# Reading a nanobody interface on an Omp19 domain protein

Target sequence: MARRASGLLVALSIVLASCGGGTSLTSDQPDPPDRPSPTDVIDGRWILAAPNAPSCGLNFTAPSTSAGNATPDGGCPERFYLSRRWRLADGTLTIVDADETPLGTFRVNGDRFEGKSSAGTPLTLSR

Starting nanobody (VHH) sequence: QVQLQESGGGLVQPGGSLRLSCAASGTGASLDAMGWYRQAPGKERELVASILGIRIRLYAESVEGRFTISRDNVKNTLYLQMNSLKPEDTAMYYCRDFDTKSWGQGTQVTVSS

Here is the predicted structure of the unmutated complex.
């Protein structure tokens, strides 16, 4: 029983590589289409990086267009271990704690967010 | 100064479709951080969909799966494809450029039998 399941995973990999399917022909394809890809949403794990500290993960959920949860997974630089929510206003992403105190603000640049903590430390959010 | 001009609104029956366009012109026009808002009578203007950077698109829960935001960088135009329209989608629709904080003048969408 279990051996065939393993073989199916391998066969599935081969088929995906053969189709290359979505990946080779759709090498991060033109903006569009009717259906967003997984990287077209803000939800998921983002890496918060600071120049002189270990990075951490922030796990975003997006129940709305402008706000959601941002939950740290591990030790984060500065006060980002207190992160609880994100806000988006006029293209500015703000991470806040449980009291709605801003911890950092970011603007999109390509596939990532770049910004500063409330203390002025430059930061990136990437995935 | 960037100028934004919406078009494509109109009267449509429930279940119908419309495509809104927002043509951007002028110095500083960019399509990297933009959104569509709507304002129904007696309500505050609300963000419906936004495009951020190369790939991020955000949608209000009420329109998820029915509306699609897109852009054409050759024409400097932002689009909102609206399918499966409902009476509660009736509103004035506006585009906004988040970098310059510019608004268009709006295009009316009315969904009624």
């Amino acid at each position: 029983m279990a051996r065939r399941a393993s073989g199916l995973l391998v066969a599935l990999s081969i088929v995906l590589a053969s189709c290359g399917g979505g990946t080779s022909l759709t090498s991060d394809q033109p903006d569009p289409p009717d259906r967003p890809s997984p990287t077209d949403v803000i939800d998921g794990r983002w890496i918060l990086a600071a120049p002189n500290a270990p990075s951490c993960g922030l796990n975003f959920t997006a129940p709305s267009t402008s706000a959601g949860n941002a939950t740290p997974d591990g030790g984060c630089p500065e006060r980002f271990y207190l992160s609880r929510r994100w806000r988006l206003a006029d293209g500015t992403l703000t991470i806040v704690d449980a009291d709605e105190t801003p911890l950092g603000t970011f603007r999109v640049n390509g596939d990532r967010f770049e910004g500063k903590s409330s203390a002025g430390t430059p930061l990136t959010l990437s995935r | 100064q960037v100028q934004l001009q919406e078009s494509g609104g109109g009267l449509v029956q429930p279940g119908g479709s419309l495509r809104l366009s927002c043509a951007a012109s002028g110095t500083g026009a960019s399509l990297d951080a933009m959104g569509w808002y709507r304002q129904a009578p007696g309500k505050e203007r609300e963000l419906v969909a936004s495009i951020l950077g190369i790939r991020i698109r955000l949608y209000a829960e009420s329109v998820e799966g029915r509306f699609t935001i897109s852009r054409d960088n050759v024409k400097n135009t932002l689009y909102l494809q609206m399918n499966s329209l409902k009476p509660e989608d009736t509103a004035m629709y506006y585009c906004r450029d988040f970098d310059t904080k510019s608004w268009g003048q709006g295009t009316q969408v009315t969904v009624s039998s």

The target is an alkaline proteinase inhibitor/outer membrane lipoprotein Omp19 domain-containing protein. The site combines a hydrophobic patch (Ile42, Trp46, Leu88, Val108 and Phe113) with charged residues, including Asp40 in a helix, Arg107 on a strand, and Asp90 and Asp111 in loops.

The nanobody's CDR2 loop covers the patch with Leu52, Ile56 and Leu58. Its CDR3 makes salt bridges from Arg96 to target Asp90 and from Asp99 to target Arg107. Numbering runs sequentially along each chain and follows no antibody scheme.

All structures and effects on binding here are computed predictions, with nothing measured. Each candidate makes one substitution in the template, the best design so far.

## 1. F98G

What happens when Phe98 in the binder's CDR3 is cut back to glycine?

Result: Predicted binding is improved. The phenyl ring rests against target Asp90 and Gly91, whereas glycine only grazes Asp90 and Arg107. The binder shifts, and its Leu52 loses contact with target Val108. Removing the ring may relieve crowding at the Asp90 loop. F98G enters the template.

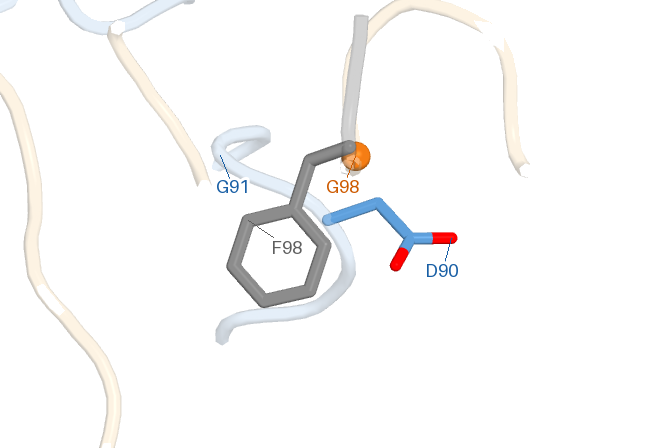
F98G beside target Asp90 and Gly91, with the old side chain in gray, the new residue in orange and target residues in blue. These views use one predicted model apiece and draw its polar contacts as dashes; the text counts only contacts that most of the models share.

## 2. A33Y

How does the binder fare with tyrosine replacing Ala33 in CDR1?

Result: The substitution is expected to hurt greatly. Alanine lightly touches target Asp90, Gly91, Arg107 and Val108, and with tyrosine the binder cannot be placed reliably. A position hemmed in by these residues probably lacks room for a ring.

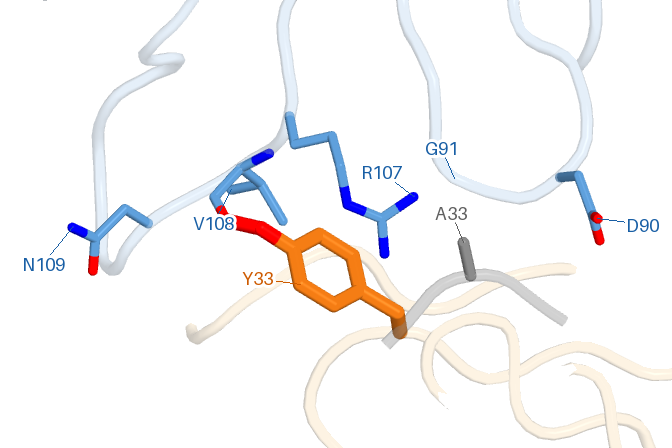
A33Y among target Asp90, Gly91, Arg107, Val108 and Asn109.

## 3. G53T

What follows if Gly53 in the binder's CDR2 becomes threonine?

Result: Predicted binding is sharply reduced. Glycine just reaches target Val108 and Gly110, and the candidate yields no dependable complex. A branched side chain may collide with the target or disfavor a backbone turn that glycine allows.

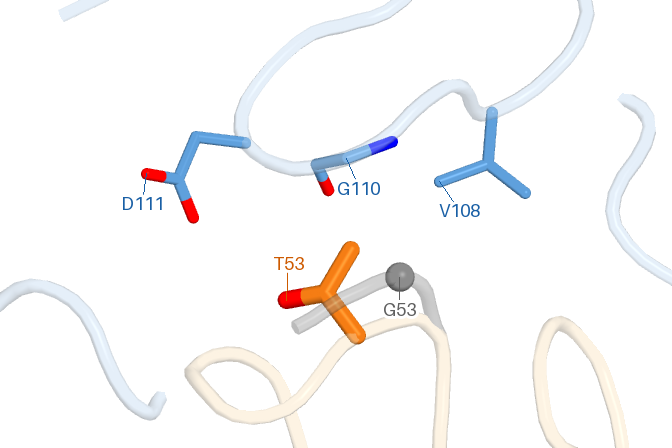
G53T laid onto the template's pose, near target Val108, Gly110 and Asp111.

## 4. R96E

What does reversing the charge of the binder's Arg96, in CDR3, do?

Result: Glutamate is expected to hurt badly. Arginine forms a salt bridge with target Asp90, while the candidate's placement is uncertain. The likely cause is that an attraction gives way to repulsion between two carboxylates.

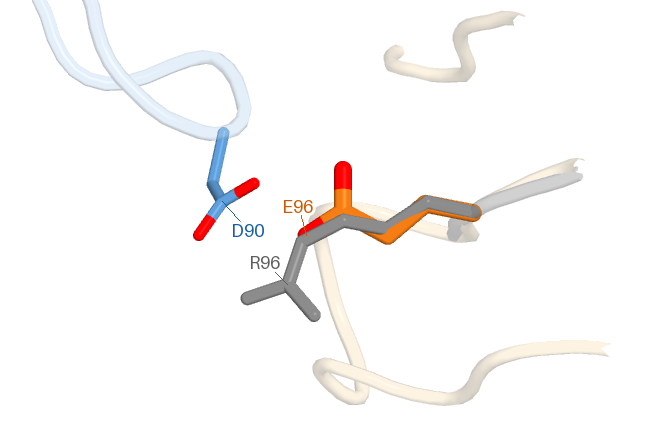
R96E laid onto the template's pose, beside target Asp90.

## 5. G98K

How does a positive lysine compare with Gly98 in the binder's CDR3?

Result: Predicted binding falls steeply. Glycine lies at the edge of target Asp90 and Arg107, and lysine gives no trustworthy arrangement. Although lysine could in principle pair with Asp90, its bulk, and perhaps the nearby positive Arg107, seem to matter more.

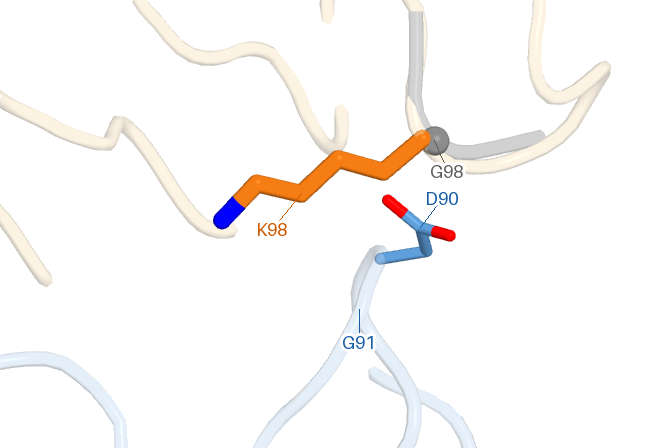
G98K laid onto the template's pose, near target Asp90 and Gly91.

## 6. R96W

What if the binder's Arg96 becomes a large, neutral tryptophan?

Result: A large loss of binding is predicted. Tryptophan cannot reproduce the salt bridge to target Asp90, and no reliable complex emerges. Together with R96E, this suggests that the position needs arginine's charge or its slender reach.

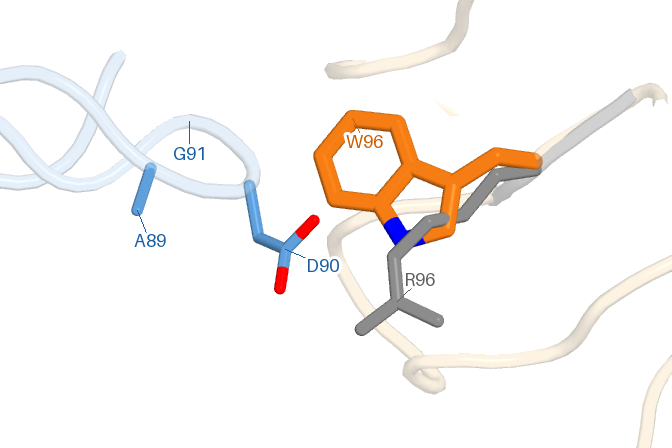
R96W laid onto the template's pose, by target Ala89, Asp90 and Gly91.

## 7. I54H

What is the effect of histidine in place of Ile54 in the binder's CDR2?

Result: The substitution is expected to help. Both residues make a backbone-to-backbone hydrogen bond with target Gly110 and lie against Gly110 and Asp111, so the contacts do not explain the gain. This polar loop may simply be a poor setting for a branched hydrophobic side chain. The template becomes I54H/F98G.

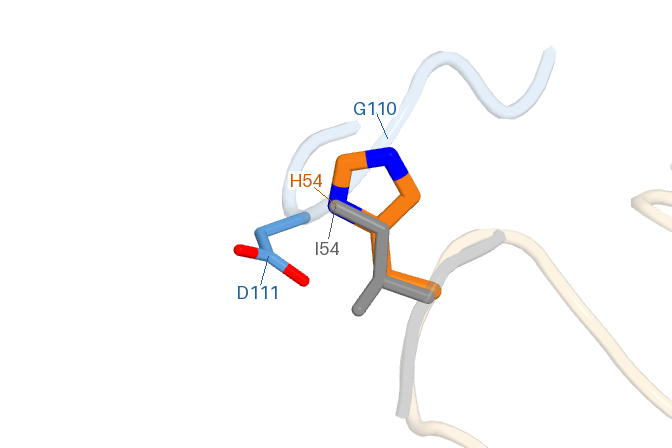
I54H next to target Gly110 and Asp111.

## 8. G98Y

How does tyrosine, a ring with a polar tip, perform at the binder's position 98?

Result: Predicted binding is reduced. Where glycine makes only glancing contact, tyrosine presses on target Asp90 and Gly91 and adds a backbone hydrogen bond to Arg107. The binder moves, and its His54 gains a hydrogen bond to target Asp111. These additions apparently fail to repay the cost of fitting a ring here.

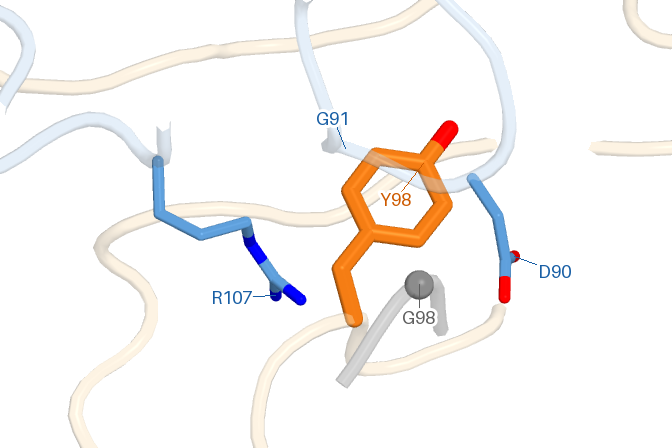
G98Y with target Asp90, Gly91 and Arg107.

## 9. A33G

What happens when the binder's Ala33 gives up its methyl group?

Result: Predicted binding is greatly reduced. Alanine's light contacts with target Asp90, Gly91, Arg107 and Val108 give way to no consistent contact, and binder Arg55 loses its salt bridge to target Asp40. Since tyrosine also fares poorly, the methyl probably fills a small space or steadies CDR1.

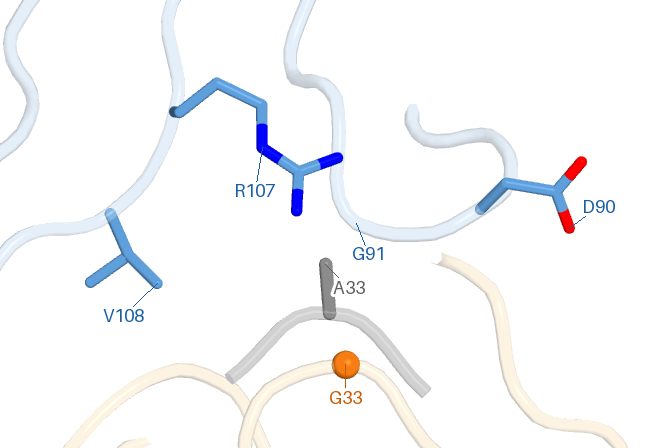
A33G among target Asp90, Gly91, Arg107 and Val108.

## 10. R57L

What comes of exchanging Arg57 in the binder's CDR2 for hydrophobic leucine?

Result: Leucine is expected to hurt. It keeps the main-chain hydrogen bond with target Asp40, adds another with Ile42, and leans on Pro36 and Asp40. As the binder shifts, its Leu52, Ile56 and Leu58 gain contacts with target Val108, Asp111 and Leu88 respectively, while its Arg55 loses a hydrogen bond to target Thr39. Losing a positive charge beside an acidic stretch may outweigh the extra packing.

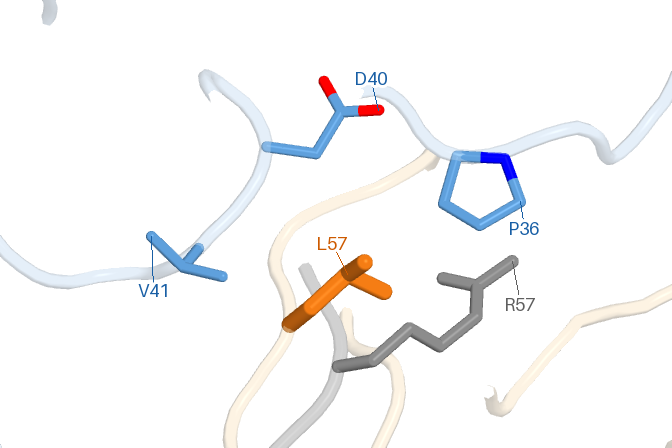
R57L near target Pro36, Asp40 and Val41.

## 11. D32N

What changes when Asp32 in the binder's CDR1 becomes its neutral amide, asparagine?

Result: Predicted binding is improved. Aspartate only skims target Val108, but asparagine hydrogen-bonds to its backbone, plausibly because an amide can donate a hydrogen bond and a carboxylate cannot. Binder Leu52 regains its contact with Val108 and binder His54 bonds to target Asp111, although the bond from binder Arg55 to target Thr39 is lost. The template is now D32N/I54H/F98G.

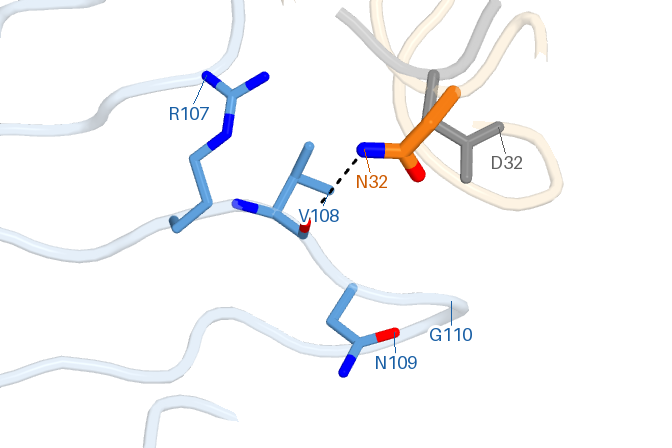
D32N alongside target Arg107, Val108, Asn109 and Gly110.

## 12. H54R

How does a positively charged arginine compare with the binder's His54?

Result: Predicted binding is essentially unchanged. Arginine keeps the backbone bond to target Gly110 and the packing against Gly110 and Asp111, and turns the hydrogen bond with Asp111 into a salt bridge. The cost of ordering a long, well-hydrated side chain may cancel that attraction. His54 stays.

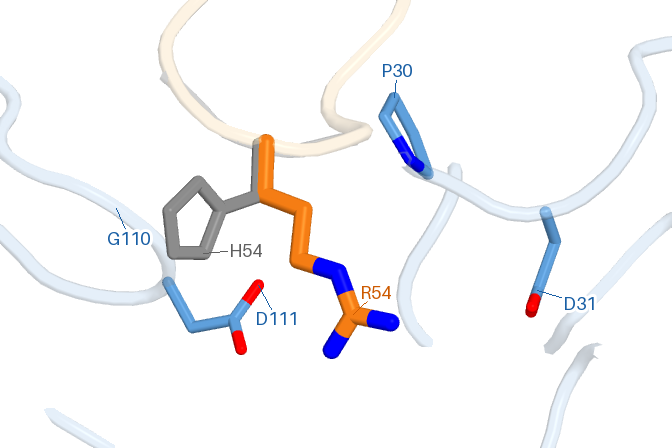
H54R with the template laid onto the new pose, showing target Pro30, Asp31, Gly110 and Asp111.

## 13. G98E

What does an acidic glutamate do in place of the binder's Gly98?

Result: The substitution is expected to hurt. Glutamate makes fuller contact with target Asp90 and Gly91 and a backbone hydrogen bond to Arg107, but brings its negative charge close to Asp90. Binder Asn32 and Arg55 gain hydrogen bonds to the target's Gly110 backbone and Thr39 respectively. Repulsion probably adds to the crowding inferred for other side chains here.

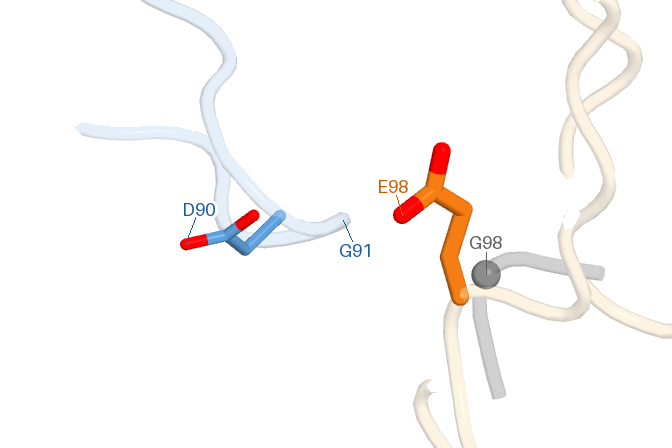
G98E beside target Asp90 and Gly91.

## 14. R55N

What if Arg55 in the binder's CDR2 is shortened to neutral asparagine?

Result: Little change in binding is expected. In this template, arginine only brushes target Ser37, Thr39, Asp40 and Asp111, and asparagine has similarly faint contact with Thr39 and Asp40. There seems to be little left to lose. The template keeps Arg55.

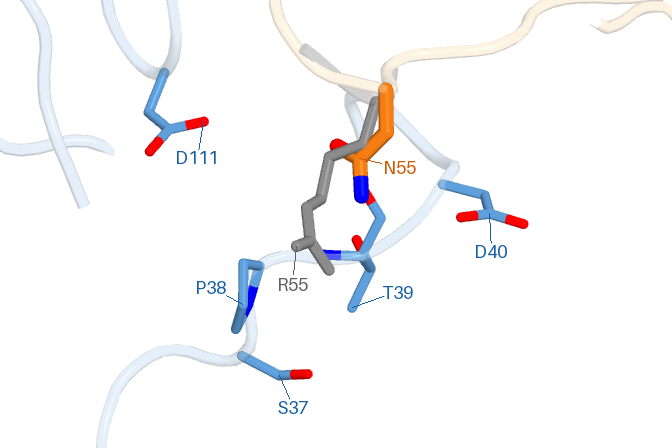
R55N near target Ser37, Pro38, Thr39, Asp40 and Asp111.

## 15. D99Y

How does the binder respond when Asp99 in CDR3 becomes tyrosine?

Result: Predicted binding drops sharply. The salt bridge to target Arg107 disappears, and tyrosine instead lies against Gly91, Arg107 and Val108, hydrogen-bonding to the backbones of Gly91 and Val108. The binder shifts, and Val108 loses both the hydrogen bond from binder Asn32 and the packing from binder Leu52. The new contacts appear to be a poor trade for the charge pair and the original seating.

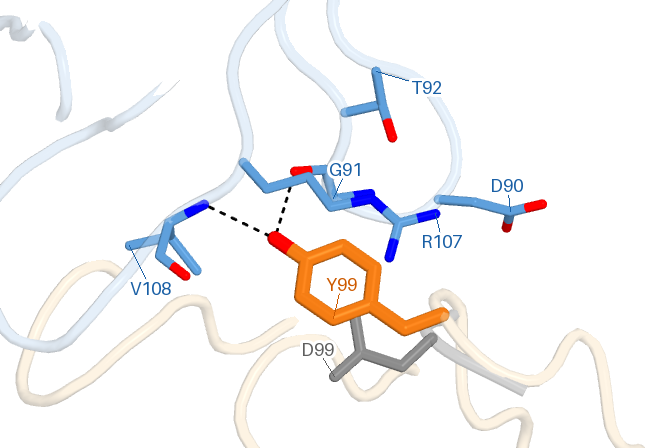
D99Y with the template laid onto the new pose, showing target Asp90, Gly91, Thr92, Arg107 and Val108.

## 16. G98Y

What does tyrosine at binder position 98 do now that the template carries Asn32?

Result: Predicted binding is again reduced. The ring sits against target Asp90 and Gly91, where glycine makes little contact. Binder Asn32 gains a hydrogen bond to the target's Gly110 backbone, and binder Arg55 gains one to Thr39. The repeated loss suggests that bulk is unwelcome here in either template.

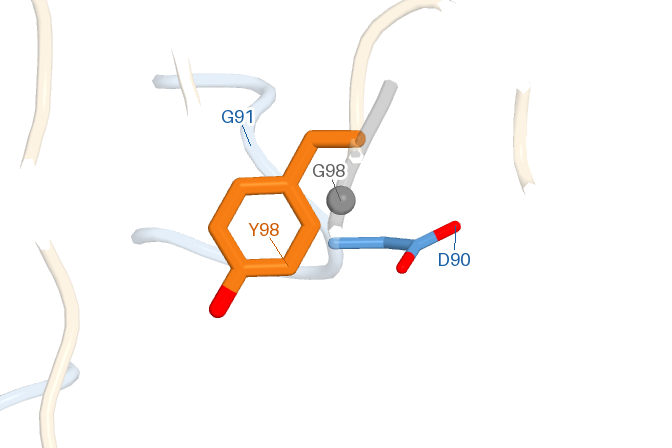
G98Y next to target Asp90 and Gly91.

## 17. H54A

What is the effect of trimming the binder's His54 to alanine?

Result: Predicted binding stays about the same. Alanine loses the packing and hydrogen bond with target Asp111 but keeps both with Gly110, while binder Arg55 regains its bond to target Thr39. With alanine, histidine and arginine performing alike, contact with Asp111 looks dispensable, and the earlier gain may have come from removing isoleucine. His54 is retained.

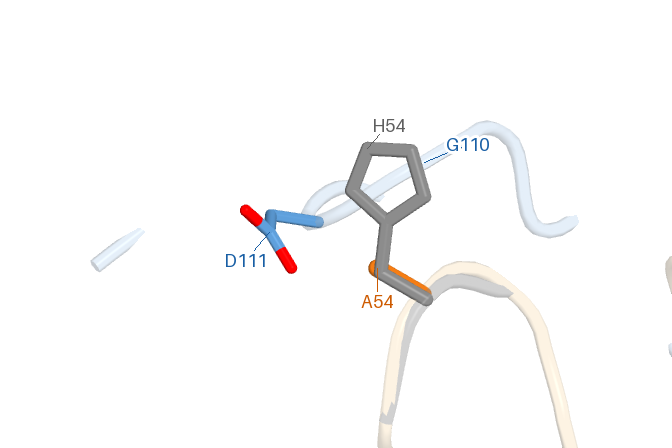
H54A with the template laid onto the new pose, showing target Gly110 and Asp111.

## 18. K101N

What follows when Lys101 in the binder's CDR3 becomes asparagine?

Result: The substitution is expected to hurt greatly. Lysine rests against target Asp90, which the shorter asparagine scarcely reaches. Asp90 gains a hydrogen bond from binder Tyr37 and packing from binder Arg96, without making up the loss. Lysine's positive charge probably matters here even without a direct salt bridge.

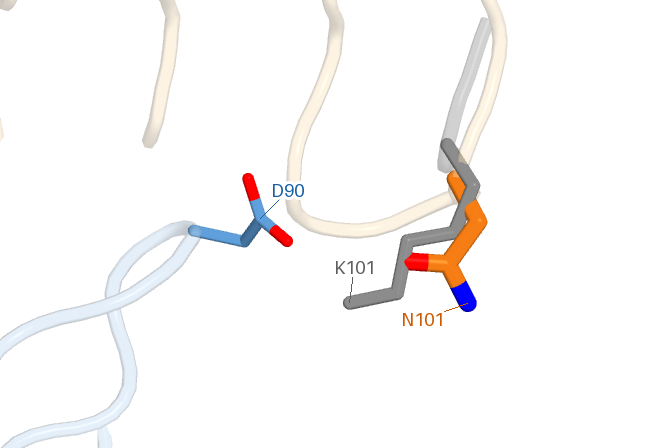
K101N beside target Asp90.

## The final design

The best design is candidate 11, D32N/I54H/F98G, with a confidently modelled interface and predicted binding far better than that of the starting nanobody.

Final sequence: QVQLQESGGGLVQPGGSLRLSCAASGTGASLNAMGWYRQAPGKERELVASILGHRIRLYAESVEGRFTISRDNVKNTLYLQMNSLKPEDTAMYYCRDGDTKSWGQGTQVTVSS

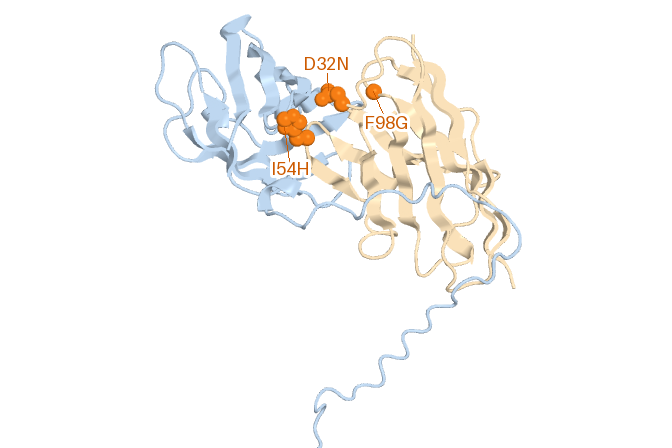
The whole final complex, with the target in pale blue, the binder in pale orange and the side chains that differ from the start as orange spheres.

## What this target wants from a binder

The predictions favor matched charges in CDR3: Arg96 and Lys101 facing target Asp90, and Asp99 facing target Arg107. Every replacement tried at these positions is very costly. In CDR2 they favor Arg57 over leucine, and in the final complex it forms salt bridges with target Asp34 and Asp40.

The binder's Leu52, Ile56 and Leu58 cover the hydrophobic patch, although no substitution tests them. At binder position 32, a neutral amide that bonds to the backbone of target Val108 is preferred to an acid. Position 54 keeps its backbone bond to target Gly110 and accepts histidine, arginine or alanine, while position 55 tolerates asparagine.

Elsewhere in the binder, the predictions favor small residues: alanine at 33 and glycine at 53 and 98. They argue against enlarging these, removing the methyl of Ala33, placing acids beside target Asp90, or trading a charge pair for extra packing.